Q: What chemical problem does this site pose for a binder?

A: The target, a YjcQ family protein from Terribacillus saccharophilus, offers a nonpolar strand surface bordered by loops with exposed backbone and polar or charged side chains. A binder has to cover the greasy part while giving the polar groups partners to replace water. Every structure and binding effect here is a prediction, not a measurement.

Q: The target sequence is: MLIALYTEYQKDIPIMGSITSELIGLDQAQFNFVLSKLNDAGLITNIKVHYTKTTAYPLIVYHNVSLTPLGIAFVEEKLGINPYEDGEEKSKSRK

The starting design, an 85-residue minibinder, is: SNEEKKLLEDVLDDYETYKYLFESMKDYVKEGDIQSKQSVRGMYTNFAGNLKKIEKKVKDKEIKYKIKEIIKSVDEMYIKVMNGN

The two are predicted to dock like this:
Amino acid sequence: MLIALYTEYQKDIPIMGSITSELIGLDQAQFNFVLSKLNDAGLITNIKVHYTKTTAYPLIVYHNVSLTPLGIAFVEEKLGINPYEDGEEKSKSRK
Amino acid sequence: SNEEKKLLEDVLDDYETYKYLFESMKDYVKEGDIQSKQSVRGMYTNFAGNLKKIEKKVKDKEIKYKIKEIIKSVDEMYIKVMNGN
């Protein structure tokens, strides 16, 4: 999921809604829950998560999910992308 | 039973949270925002599905009826917003 968000995020005109539960192979409630875990880890933002007394999953909504700087760095490290290859002057020196 | 009364109290608390979150997304959904439609569908499936399971397990007829009314409201709210209302 996080790699799919990253790939879409990098487009000139991102359509983040194109990263669907069906594309990932999850039902929508599971998809929402995975997003809540990414949010808990600080890898994404702009998601509302409220824990409940009676549901197995928390209640989760979003309209503008985006990656955090940590989320971007995490994906780039996993993919072996060096952020200094093409635009290094203003990038952070280490991760 | 006291256990079923506590369960209803917890359902009512969760329902207030559901309504709050639903309201926060309602305008985005009406405007056709793809992410809000997806997330609301997921929240609805989660909450409504769980309420139906709880309603089947509850034996007290008054508590069962109150849970059925919440399910009806949740279903109606979802249908209305997804139809642009």

Substitution positions refer to the binder, and each mutant is compared with the reference, the best design so far. Y to F at position 28: keep or toss?

A: Either; predicted binding is unaffected. Y28, in the binder's first helix, lies against target H63 and hydrogen-bonds to it. F keeps the ring contact without the bond, so the hydroxyl seems dispensable. The starting design remains the reference.

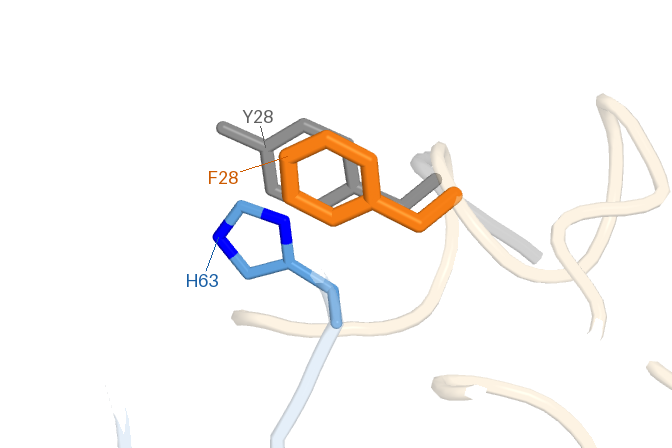
Y to F at position 28 beside target H63, with the old side chain gray, the new one orange and target residues blue. Throughout, dashed lines are the polar contacts of just the one model drawn; the discussion ignores those that don't recur across predictions.

Q: Would S to Y at position 39 bind better or worse than the reference?

A: Far worse, by prediction. S39, in the second helix, nestles against target V61 and Y62, hydrogen-bonding to the Y62 backbone and, through its own backbone, to target N32. The mutant has no reliable docked position, probably because a ring cannot fit this tight spot.

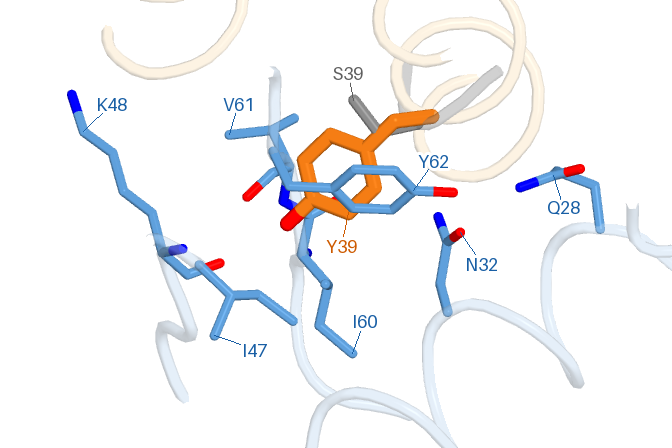
S to Y at position 39, overlaid on the earlier pose, near target N32, V61 and Y62.

Q: Is S to T at position 24 an upgrade?

A: More of a sidegrade in the model. This first-helix residue trades a hydrogen bond to target K48 for packing against it, apparently an even exchange.

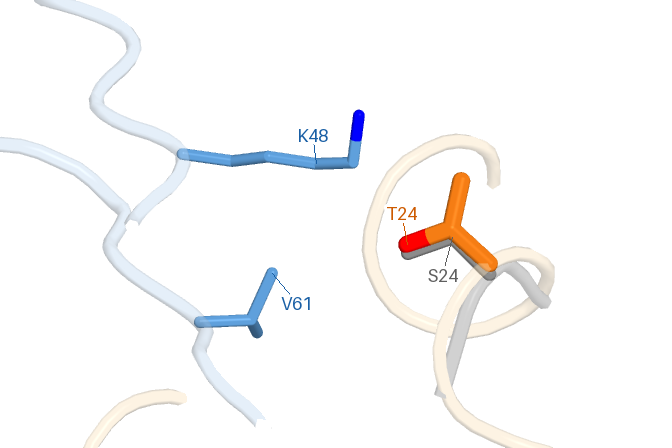
S to T at position 24 near target K48 and V61.

Q: Does D to Y at position 14, with Y to L at position 18, raise, lower or preserve binding?

A: It lowers predicted binding sharply. In the first helix, D14 hydrogen-bonds to the backbone of target K53 and T54 and to the T54 side chain, while Y18 only grazes target L59. The mutant finds no convincing pose. Losing a compact carboxylate that grips the loop is the likelier cause, but the substitutions are not separated.

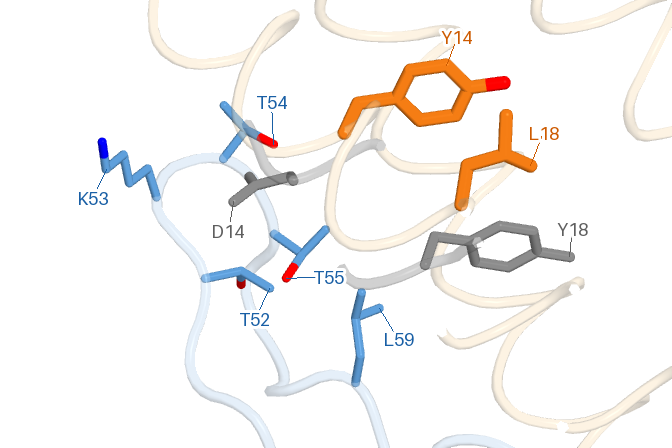
D to Y at position 14 and Y to L at position 18, overlaid on the earlier pose, near target K53, T54 and L59.

Q: Q to M at position 38: keep or toss?

A: Either; computed binding is about the same. Q38, in the second helix, hydrogen-bonds to the backbone of target G17 and, through its own backbone, to target Q28. M instead rests on target T20 and F31, and that packing may offset the lost bonds.

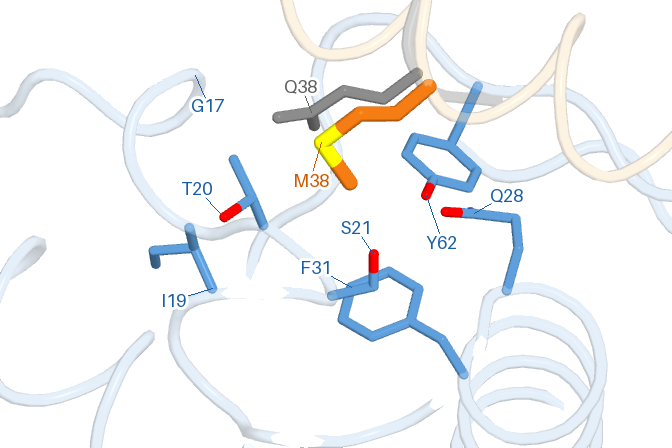
Q to M at position 38 near target G17, T20, Q28 and F31.

Q: Would D to E at position 13, plus Q to M at position 35, bind better or worse?

A: Neither; the prediction is about level. In the first helix, E13 retains the salt bridge to target K53 and adds packing. In the second, M35 still lies against target M16, Y62 and H63, but merely touches N64 and V65, whose backbone Q35 hydrogen-bonds to. Each change could be neutral, or they could cancel.

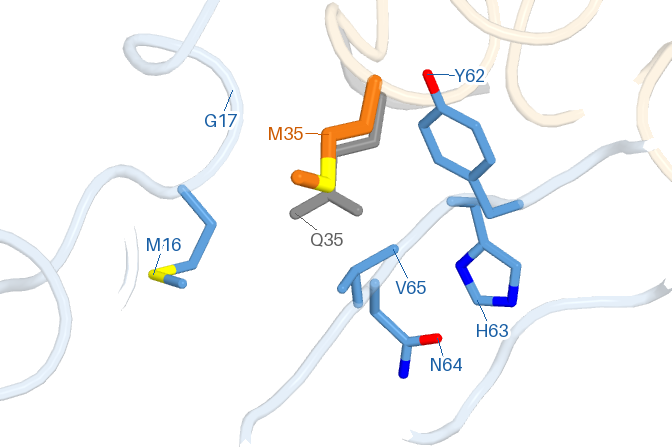
Q to M at position 35 among target M16, Y62, H63, N64 and V65.

Q: Is S to Y at position 36 an upgrade?

A: No, a predicted downgrade. S36 sits against target H63, with a backbone-to-backbone hydrogen bond to Y62. Y makes no lasting contact, and its second-helix neighbors I34 and Q38 lose hold of target G17. The bulk seems to unseat this stretch of helix.

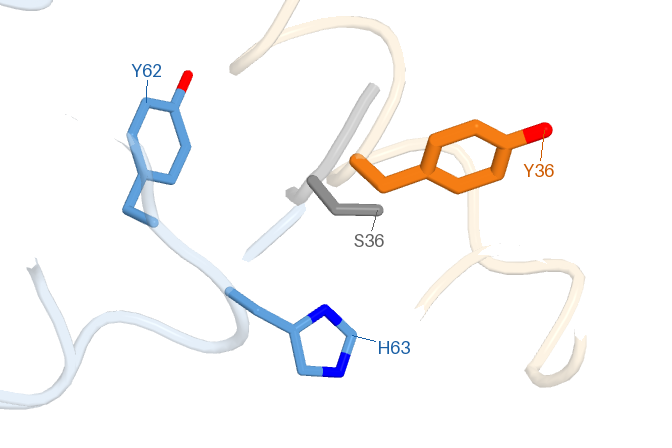
S to Y at position 36 near target Y62 and H63.

Q: Does M to L at position 25 raise, lower or preserve binding?

A: It raises predicted binding, and this mutant becomes the reference. M25, in the first helix, touches target V61, Y62 and H63. L touches V61 and H63, while binder Q38 settles onto target Q28 and Y62, and binder contacts with target K48 fade. A shorter, branched side chain may let the surrounding surfaces fit better.

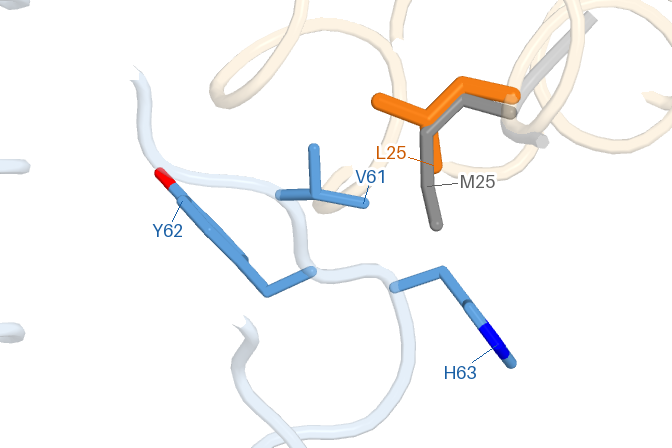
M to L at position 25 beside target V61, Y62 and H63.

Q: I to L at position 34: keep or toss?

A: Toss; modeled binding worsens. I34 rests on target G17, whereas L only brushes G17 and T20. Binder Q35 also shifts toward G17, losing its packing on target M16 and H63. Glycine offers only backbone to lean on, so the position of the branch plausibly matters.

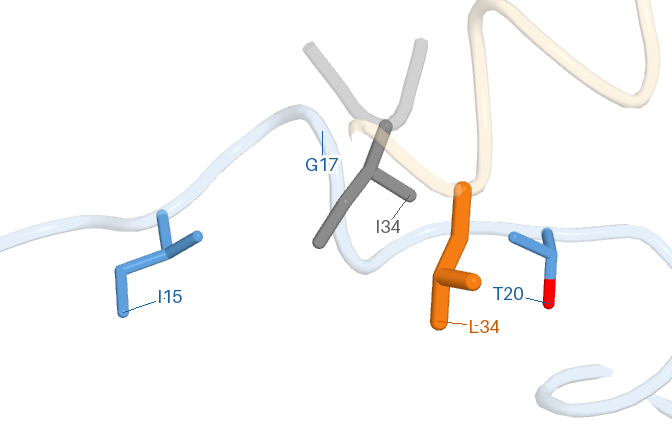
I to L at position 34 near target I15, G17 and T20.

Q: Would D to P at position 33, with R to W at position 41, bind better or worse?

A: Far worse, the model says. D33, in the loop before the second helix, skims target H63; P instead meets target G17, which binder I34 no longer covers. W41, in that helix, keeps arginine's packing on target Q28 but cannot form its salt bridge with E22. The lost charge, the stiffer loop or both could be responsible.

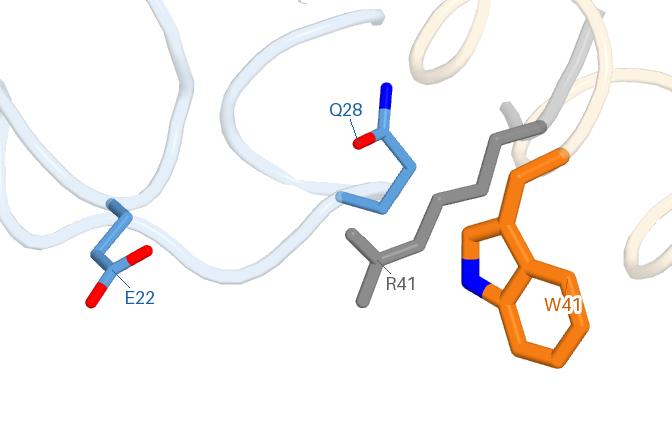
R to W at position 41 near target E22 and Q28.

Q: Is D to T at position 10, with Q to F at position 38, an upgrade?

A: No, a large predicted downgrade. T10, in the first helix, still touches target K53 but forfeits the salt bridge, and binder D13 loses its bridge too. F38 lies against target T20, E22 and Q28, without the hydrogen bond to G17. Methionine gives up that bond harmlessly, which suggests the ring's bulk or the missing acid, though neither is isolated.

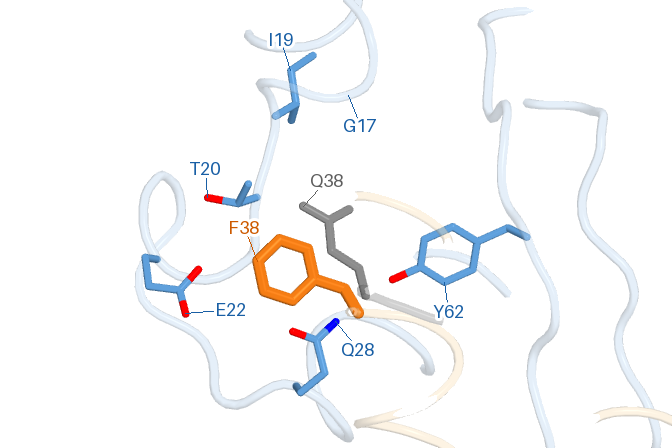
Q to F at position 38 near target G17, T20, E22 and Q28.

Q: Does L to F at position 25 raise, lower or preserve binding?

A: It lowers computed binding. F reaches beyond target V61 and H63 to K48 and Y62. However, binder Q38 comes off target Q28 and Y62, and binder S39 loses a hydrogen bond to the target's I60 backbone. The ring may prop the second helix away, so touching more residues need not mean fitting better.

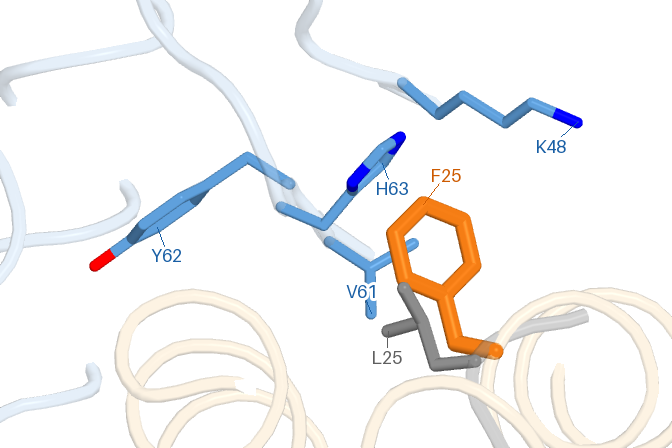
L to F at position 25 among target K48, V61, Y62 and H63.

Q: Y to R at position 28: keep or toss?

A: Toss; predicted binding worsens. Both side chains lie against target H63, so the contacts alone don't explain it. Since F is tolerated here, a neutral ring may suit the histidine better than a flexible cation.

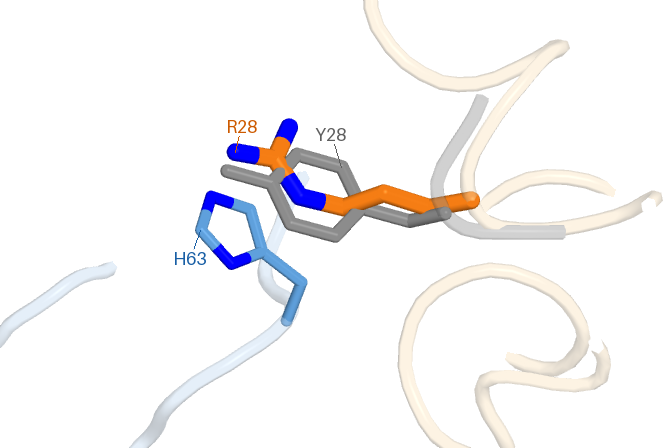
Y to R at position 28 beside target H63.

Q: Would M to H at position 77 bind better or worse?

A: Better, by prediction, so it joins L25 in the reference. This position is in the third helix, and neither residue makes a lasting target contact. The interface offers no explanation; an effect on the binder's own fold is only a guess.

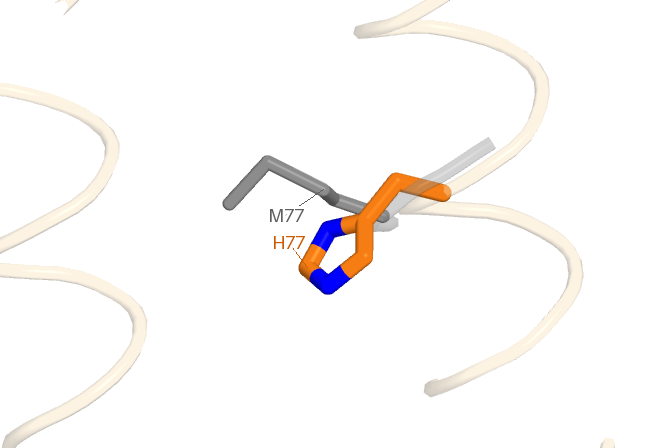
M to H at position 77, with no target residue close enough to draw.

Q: Is S to A at position 36 an upgrade?

A: A sidegrade in the model. In the present reference S36 only skims target Y62 and H63, and A does likewise. Smallness seems to matter more than the hydroxyl, and serine stays.

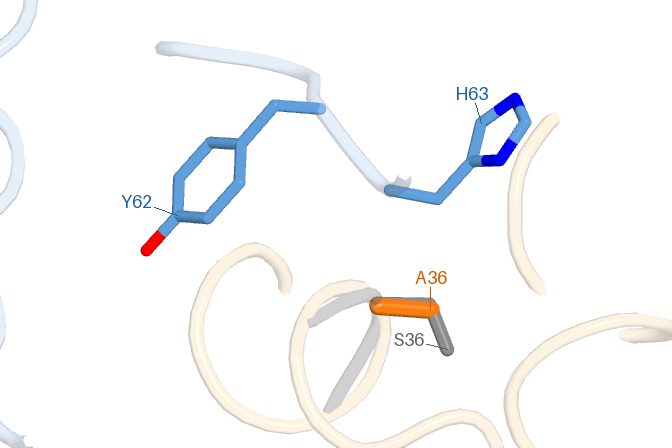
S to A at position 36 near target Y62 and H63.

Q: Does V to I at position 11, with N to S at position 50, raise, lower or preserve binding?

A: It raises predicted binding, and both substitutions enter the reference. I11, in the first helix, packs on target T54 as valine does. S50, in the second, stays against target T55 but hydrogen-bonds to the backbone of A56 rather than T54. Binder N46 also bonds to A56, while binder F47 and I54 meet target T55 and T54, respectively. The loop appears more snugly held, though neither substitution can be credited alone.

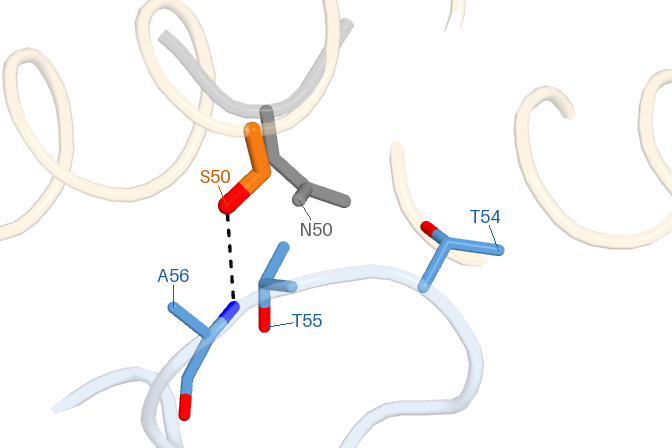
N to S at position 50 beside target T54, T55 and A56.

Q: S to D at position 36: keep or toss?

A: Toss; modeled binding worsens greatly. Where serine hardly touches, D packs on target H63 and hydrogen-bonds to it. But binder L25 and Q35 both lose H63, and Q35 also leaves target M16. A larger, charged group here seems to disrupt more than its new bond repays.

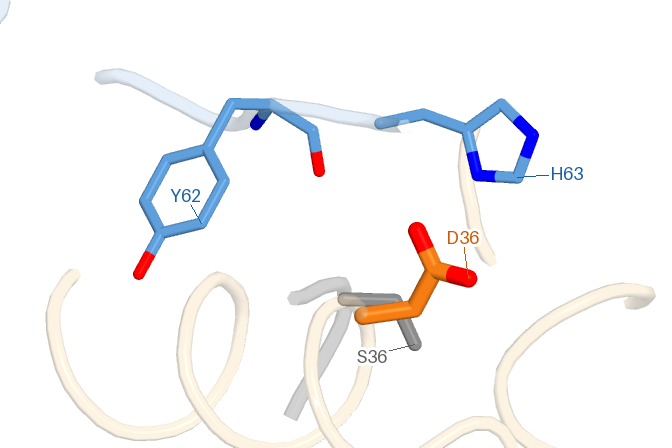
S to D at position 36 beside target Y62 and H63.

Q: Would Y to F at position 18 bind better or worse?

A: Neither; predicted binding is about the same. Both rings just graze target L59, so the hydroxyl apparently adds little. Tyrosine stays.

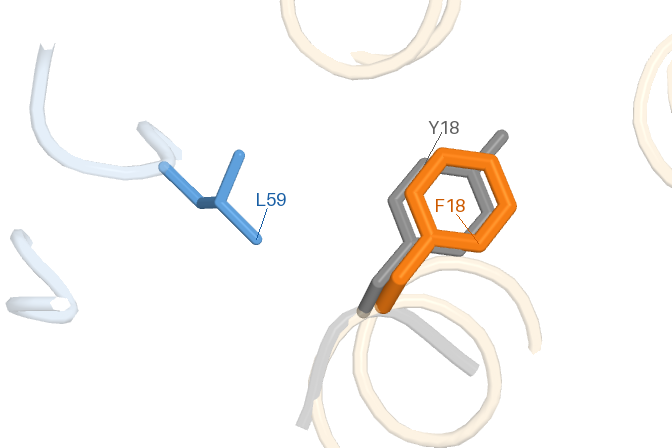
Y to F at position 18 near target L59.

Q: Which design is best overall?

A: The one carrying V to I at position 11, M to L at 25, N to S at 50 and M to H at 77. It is predicted to bind far better than the start, with a confidently modeled interface.

Its sequence is: SNEEKKLLEDILDDYETYKYLFESLKDYVKEGDIQSKQSVRGMYTNFAGSLKKIEKKVKDKEIKYKIKEIIKSVDEHYIKVMNGN

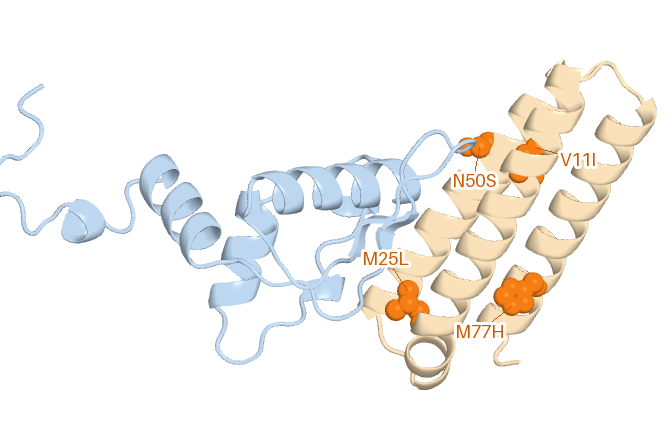
The final complex, with the target pale blue, the binder pale orange and side chains that differ from the start as orange spheres.

Q: What does this target want from a binder?

A: The predictions favor moderately sized nonpolar side chains over the target's L59 and V61, supplied by binder L21, L25 and M43, with leucine preferred at 25. They also favor an aromatic ring at binder position 28 against target H63, and isoleucine at 34 against target G17.

Around the target's K53 loop, the favored arrangement has binder acids at 10 and 13 pairing with the lysine, D14 and N46 bonding to backbone, and I11 together with S50. Across the site, binder R41 pairs with target E22. The support for D10, D14 and R41 comes from modeled contacts and paired substitutions, so their individual worth is uncertain. Binder Q35 and Q38 bond to target backbone, although methionine appears tolerable at both.

The predictions favor keeping binder positions 36 and 39 small. They argue against tyrosine at either, aspartate at 36, phenylalanine at 25, arginine at 28 and leucine at 34, and against any new contact that pushes its neighbors off the target.